Client: How does a small protein grip a site that mixes exposed strand backbone, greasy side chains and scattered charges? My target is a peptidase M24 domain-containing protein from an unclassified Undibacterium, possibly just one domain of it.

Target: MSMFRKPKPVPANTVETNQQIAALVSVQNRIFPRLIDSLQAGVSTADVAMLADELAREHGVHSSLPLMNGFPAGISISVNQEIMNGVPRSDKLLKDGDVVKLAFGLHHQQRAFSMQNWTVQIGAGTAIAGDLLGPSEL

Starting minibinder, 88 residues: MKYILQMNMVAYLDDDGDLYLLITTVSLLDENGKIVSTVEEDFGNIEVDAEEVIEQIDIPAETGDSITLPFFDDDGEVYKTITLNFKN

Modelled complex:
Amino acid sequence: MSMFRKPKPVPANTVETNQQIAALVSVQNRIFPRLIDSLQAGVSTADVAMLADELAREHGVHSSLPLMNGFPAGISISVNQEIMNGVPRSDKLLKDGDVVKLAFGLHHQQRAFSMQNWTVQIGAGTAIAGDLLGPSEL
Amino acid sequence: MKYILQMNMVAYLDDDGDLYLLITTVSLLDENGKIVSTVEEDFGNIEVDAEEVIEQIDIPAETGDSITLPFFDDDGEVYKTITLNFKN
């Protein structure tokens, strides 16, 4: 059973650090759509993690999660209600209808950090949004 | 329409090497990545370790006008709730 922790005050960032964070956010916004597109039935969470590592390398950035007390991957991928630590696994295969939470952060020289979580349901039409889906009619 | 729940966070590393996350925005995006709804508030800083790195917010399976997302303190009590609207 995990325990939530009370927030502690942190110092304000400099203007330069905030600019670096904005640049990391821009990279995340380019990477996440590629990760979302990879979420298909039969793909393992390890396959998605490998793509995340490759995309980080391609953009010349480093994932921040391994710096977070030794998280053993560059991305956390949680499926449905199985949420405990989201460690990618080659034997965890995605299925249509799965709700997938991707948690992926980047850092620049361990000085500027940005983290984003994107949560999406895989497949056509979504119970999350009801019958609003336009078409991915392929 | 499928929606994407996006949470943006910034992080700070303290002198002991502990990472703190500050949630800056929580947004719903459409399937094309366009923002449909956003809440920008001071959510406080979250001290992170490997077991608690990611707070997960499930998207409800039902449709409606909105979703409501609780945030929890160290005692497991709800300390903040936000509402994101699907309709605009």
């Amino acid at each position: 059973m995990s325990m939530f922790r009370k927030p502690k005050p942190v110092p304000a960032n400099t203007v330069e650090t905030n600019q670096q964070i904005a640049a990391l956010v821009s990279v995340q916004n380019r990477i996440f759509p590629r990760l979302i597109d990879s979420l298909q039935a039969g793909v393992s969470t390890a396959d998605v993690a490998m793509l995340a590592d490759e995309l980080a390398r391609e953009h010349g950035v480093h994932s921040s999660l391994p710096l977070m007390n030794g998280f053993p991957a560059g991305i956390s991928i949680s499926v449905n209600q199985e949420i405990m630590n989201g460690v990618p696994r080659s034997d965890k295969l995605l299925k249509d209808g799965d709700v997938v939470k991707l948690a992926f952060g980047l850092h620049h020289q361990q000085r500027a950090f940005s983290m984003q979580n994107w949560t999406v349901q895989i497949g056509a039409g979504t119970a999350i949004a009801g019958d609003l889906l336009g078409p991915s009619e392929l | 329409m499928k929606y994407i729940l996006q949470m943006n966070m910034v992080a700070y590393l303290d002198d002991d090497g502990d990472l703190y996350l500050l949630i800056t925005t929580v947004s719903l995006l459409d399937e094309n990545g366009k923002i449909v709804s956003t809440v920008e508030e001071d959510f406080g800083n979250i001290e992170v370790d490997a077991e608690e790195v990611i707070e997960q917010i499930d998207i409800p399976a039902e449709t409606g006008d909105s979703i409501t997302l609780p945030f929890f303190d160290d005692d497991g009590e709800v300390y903040k709730t936000i509402t994101l609207n699907f309709k605009n």

Consultant: It must satisfy backbone hydrogen-bonding groups and cover nonpolar surface without stranding polar atoms. The starting binder pairs its first strand with the target's M115, N117 and T119. All structures and binding effects here come from computational prediction, not laboratory measurement.

Client: In the first trial, binder N8 hydrogen-bonds to target Q116, and binder I54 rests on target A103. Does N8R+I54V render the binder less effective?

Consultant: Yes, far less effective, the prediction says. No reliable pose emerges, so the new contacts are unknown and neither replacement can be singled out.

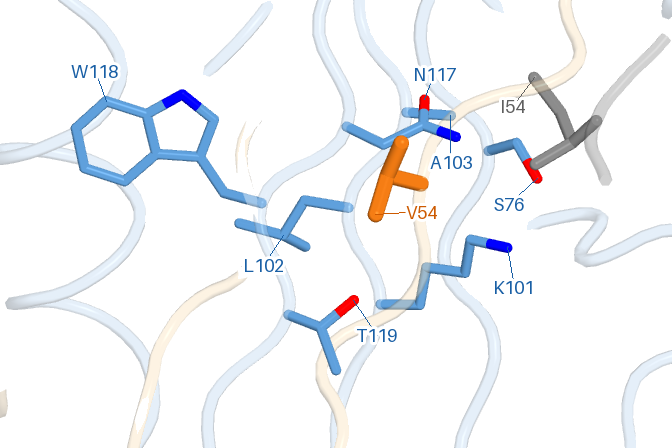
I54V overlaid on the earlier pose near target K101, A103 and N117, with the old side chain gray, the new one orange and target residues blue. Only one of the repeated predictions is pictured each time, with dashes for its possible hydrogen bonds; the text goes by what most predictions agree on, which may be fewer bonds.

Client: Binder K2 lies against target T126, binder I57 grazes target K101, and binder T63 has no lasting contact. Suppose K2H+I57K+T63V were introduced?

Consultant: Binding would probably weaken. The pose is uncertain, though a lysine near target K101 might suffer charge repulsion.

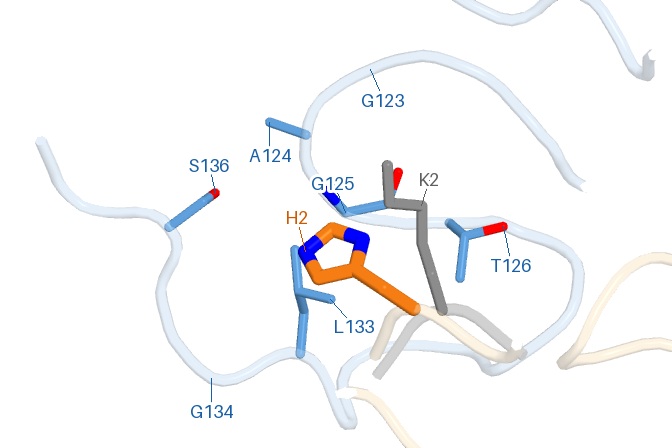
K2H overlaid on the earlier pose near target G125, T126 and L133.

Client: Evaluate K2Y+N8K, at the binder positions touching target T126 and Q116.

Consultant: It probably underperforms the starting design. Without a trustworthy pose, there are no contacts to explain why.

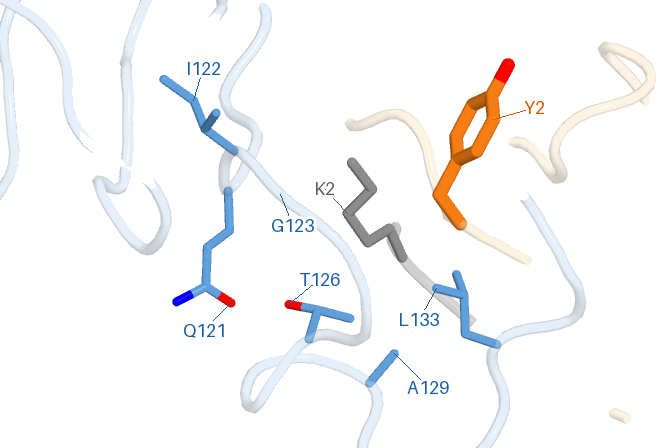
K2Y overlaid on the earlier pose near target I122, T126 and A129.

Client: Binder G44 and D49 only brush target P7 and N69, respectively, while binder I54 meets target A103. Does G44D+D49E+I54V leave binding intact?

Consultant: No, it is predicted to impair binding, and the pose is again unresolved. Shortening binder I54 is a suspect, but has not been isolated.

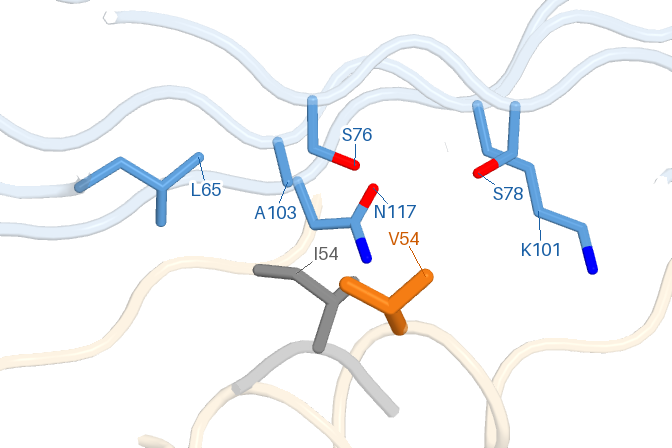
I54V with target K101, A103 and N117.

Client: Binder E47 touches target R5 and forms a salt bridge with target K8. Does N8K+E47D+D49N, which also alters the contacts with target Q116 and N69, make the binder less effective?

Consultant: Yes, less effective in the model, with no dependable pose. Long, positive side chains may suit binder position 8 poorly, but they have always come with other replacements. The starting design remains the current lead.

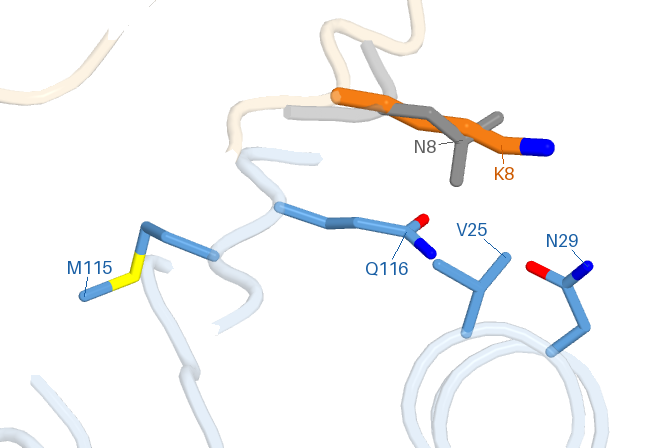
N8K with target V25, N29, M115 and Q116.

Client: Binder M7 pairs backbone to backbone with target N117, and binder L22 has no steady partner. What would happen with M7I+L22Y?

Consultant: Binding would likely improve, making this the current lead. Binder I7 keeps the pairing, while binder Y22 hydrogen-bonds to the backbone of target K8 and lies against target V10. The pose shifts, and binder V10 leaves target I21. Isoleucine favors strands and tyrosine can reach the target's loop, so either could be responsible.

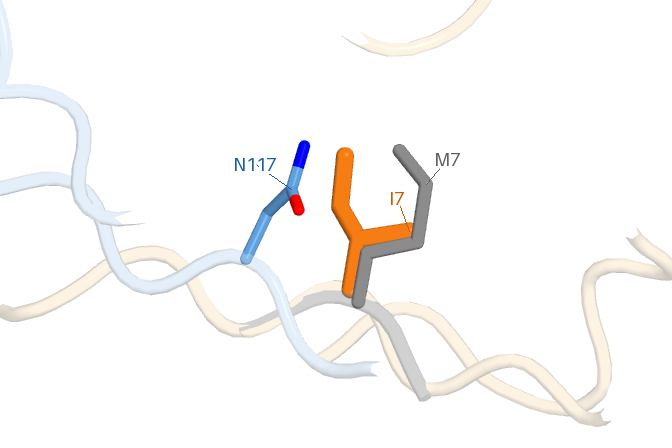
M7I with target N117.

Client: In this lead, binder E47 no longer holds a steady contact. How does E47A compare?

Consultant: It probably matches the current lead and is not kept. The alanine just skims target P7, suggesting the charge is dispensable in this pose.

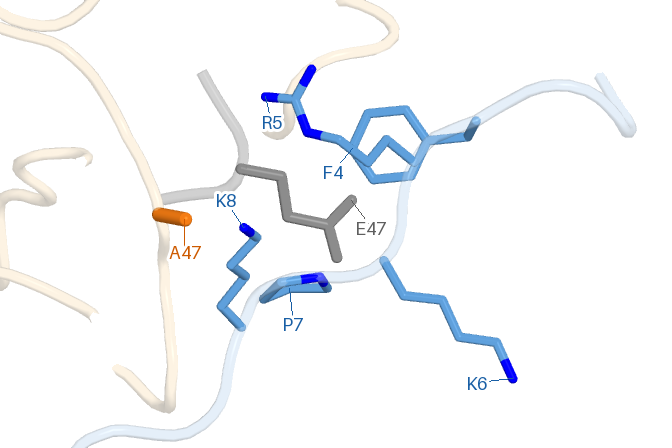
E47A with target R5, P7 and K8.

Client: Binder L21 sits on target M115, while binder D15 and G33 make no regular contact. Does D15E+L21F+G33Y preserve binding?

Consultant: Yes, and it is predicted to improve it, so all three carry forward. In a shifted pose, binder F21 covers target M68 and M115. Binder Y33 lies against target P33, I36 and W118, hydrogen-bonding to D37 and the P33 backbone. Binder E15 has no steady partner. The rings plausibly help by covering nonpolar surface, though their shares cannot be separated.

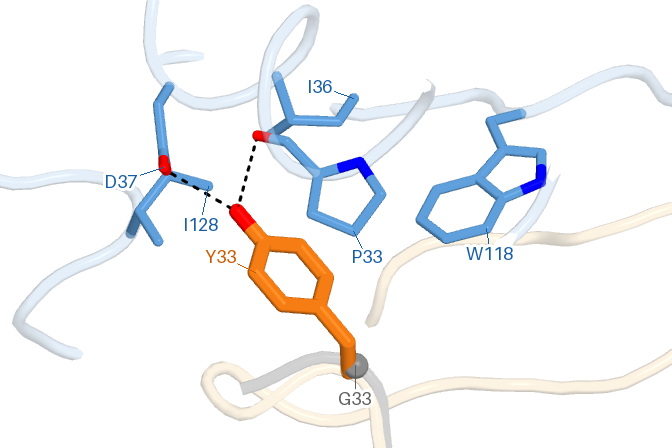
G33Y with target P33, I36, D37 and W118.

Client: Binder L19 leans on target F113. Does L19A make the binder less effective?

Consultant: No, it is expected to be about equally effective, and the current lead stays. The pose adjusts, the alanine meets target M68, and binder Y12 gains a hydrogen bond to target N13. Those contacts may offset the lost bulk.

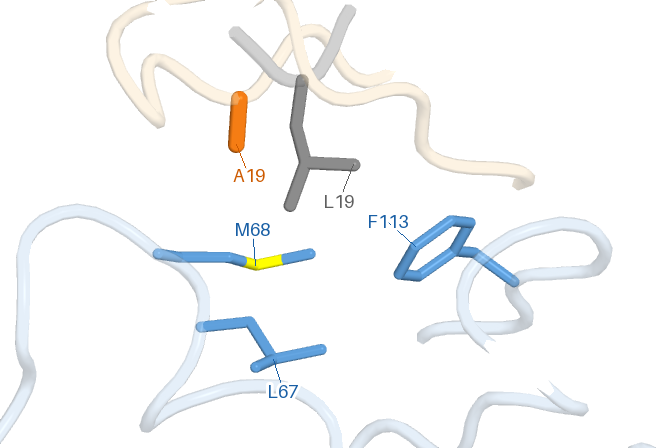
L19A with target L67, M68 and F113.

Client: Binder Q6 hydrogen-bonds to target N29 and touches W118. Binder I7 pairs with and packs against target N117. Suppose we introduce Q6L+I7S?

Consultant: Binding would probably weaken sharply. Binder L6 touches target Q116 and W118, but its side chain cannot hydrogen-bond to N29. Binder S7 keeps only the backbone pairing. The pose moves, losing contacts with target I21 and P11. The missing hydrogen bond or serine's weaker strand preference could each contribute.

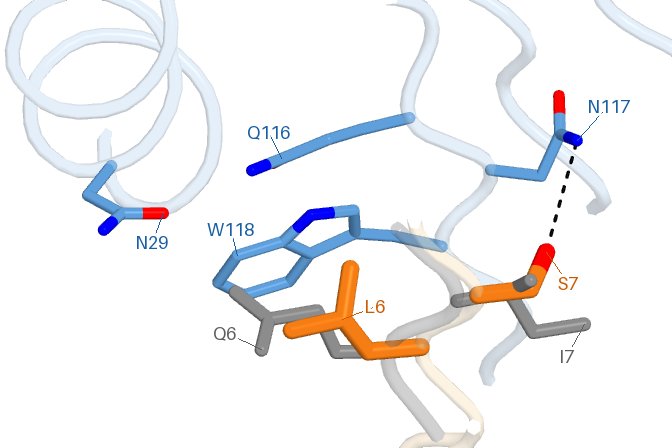
Q6L+I7S with target N29, Q116, N117 and W118.

Client: Binder Y20 hydrogen-bonds to target K8. Evaluate Y20H against the current lead.

Consultant: It probably outperforms the lead and takes its place. The histidine has no persistent target contact, so the contacts do not explain the gain. A modelled hydrogen bond is not necessarily worth keeping.

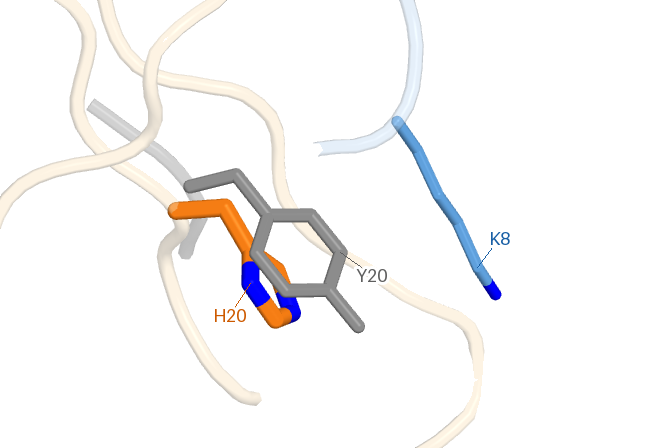
Y20H with target K8.

Client: Binder H20 has no steady partner. Binder I54 touches target K101 and N117, with its backbone hydrogen-bonded to K101. Binder D58 forms a salt bridge with that lysine and a hydrogen bond with target Q81. Does H20Y+I54V+D58E leave binding intact?

Consultant: No, the predicted damage is large. Binder Y20 regains target K8, but in the altered pose binder V54 keeps only target N117, and binder E58 loses both partners. Releasing target K101 may matter, as may undoing Y20H.

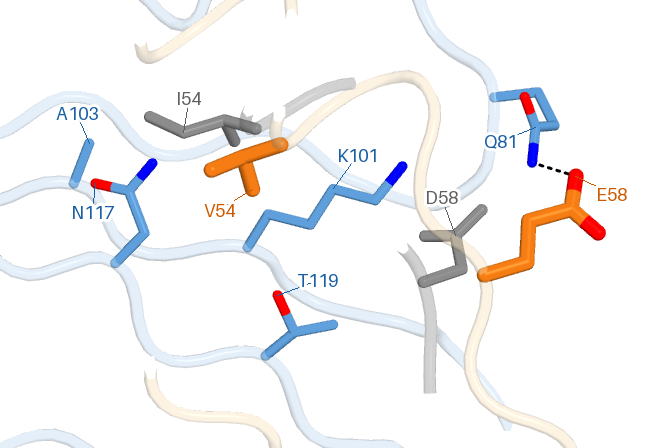
I54V+D58E with target Q81, K101 and N117.

Client: Binder N8 still hydrogen-bonds to target Q116, and binder H20 remains free. Does N8R+H20Y render the binder less effective?

Consultant: Yes, the model finds it less effective. Binder R8 lies against target V25 and Q116 without that hydrogen bond, and binder Y20 finds no steady partner. The pose shifts, dropping contacts with target Q81, Q110 and V120. Arginine may fit poorly, but reversing Y20H could account for the decline by itself.

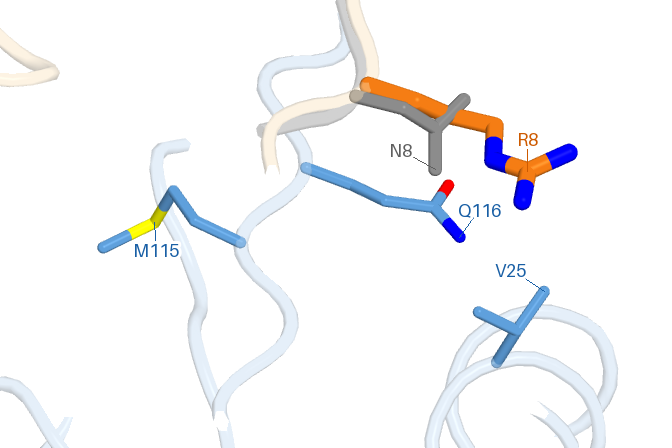
N8R with target V25, M115 and Q116.

Client: What would I54V do alone, where the binder's isoleucine contacts target K101 and N117?

Consultant: Binding would probably weaken. Valine keeps the same partners, but neighboring binder E55 loses its backbone hydrogen bond to target K101. One carbon fewer may seat this helix less snugly, which fits the poorer predictions for every variant containing I54V.

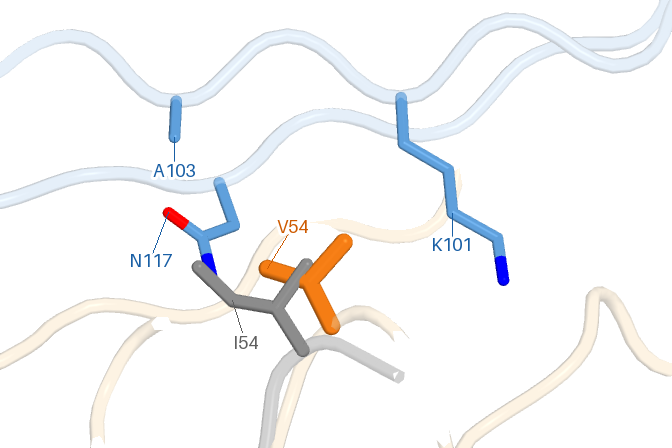
I54V with target K101, A103 and N117.

Client: Binder A11 rests on target F113, binder D58 engages target Q81 and K101, and binder E62 has no stable contact. Evaluate A11G+D58E+E62D.

Consultant: It probably underperforms the current lead. Binder G11 trades packing for a backbone hydrogen bond with target F113, and binder D62 remains unengaged. Binder E58 again loses both partners, suggesting that the right charge also needs the right reach.

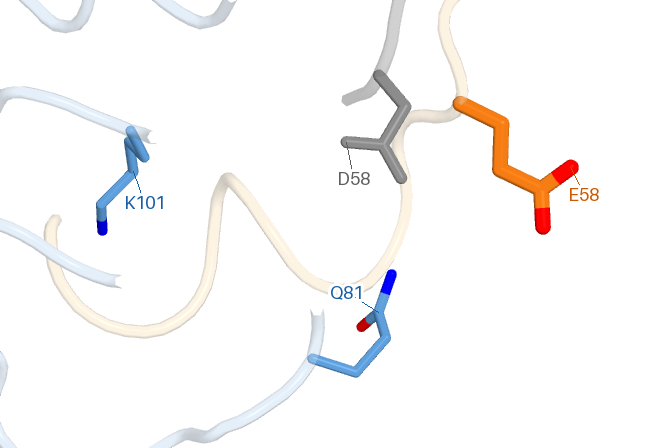
D58E with target Q81 and K101.

Client: Does A11G alone, removing the binder's methyl group from target F113, leave binding intact?

Consultant: No, it is predicted to impair binding. The backbone bond to target F113 appears again, while binder D58 loses target Q81. Lost packing and glycine's flexibility probably outweigh the new bond. This replacement could therefore explain the previous trial's decline without D58E.

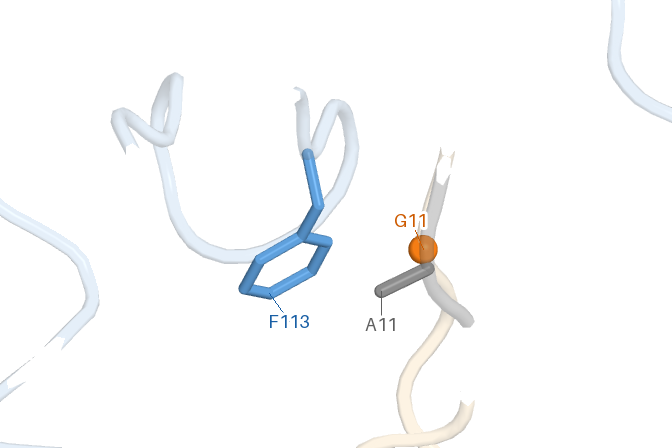
A11G with target F113.

Client: Which design comes out best overall?

Consultant: The one carrying M7I+D15E+Y20H+L21F+L22Y+G33Y. Its predicted binding is far better than the starting design's, and its modelled interface is confident.

Final sequence: MKYILQINMVAYLDEDGDLHFYITTVSLLDENYKIVSTVEEDFGNIEVDAEEVIEQIDIPAETGDSITLPFFDDDGEVYKTITLNFKN

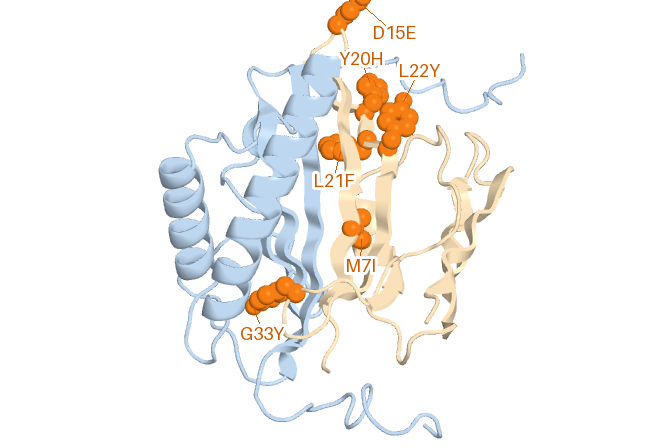
The final complex, with the target pale blue, the binder pale orange and side chains that differ from the start as orange spheres.

Client: So what does this target want from a binder?

Consultant: The predictions favor a strand whose positions 5, 7 and 9 pair with target T119, N117 and M115. Along it, they favor glutamine at 6 and asparagine at 8 for target N29 and Q116, strand-friendly isoleucine at 7, and alanine at 11 against target F113.

Around that strand, the preferred design has aromatic rings: binder F21 over the target's M68 and M115, binder Y22 on target V10, and binder Y33 between target W118 and D37. These arrived in groups, so their individual value is uncertain. Near target K101, the predictions favor isoleucine at binder position 54 and, less certainly, aspartate at 58. Histidine is preferred to tyrosine at 20, while 19 and 47 tolerated alanine in the leads where it was tried.

The clearest predicted liabilities are valine at binder position 54 and glycine at 11. On evidence from combined replacements only, the predictions also discourage Q6L+I7S, lysine or arginine at 8, and glutamate at 58.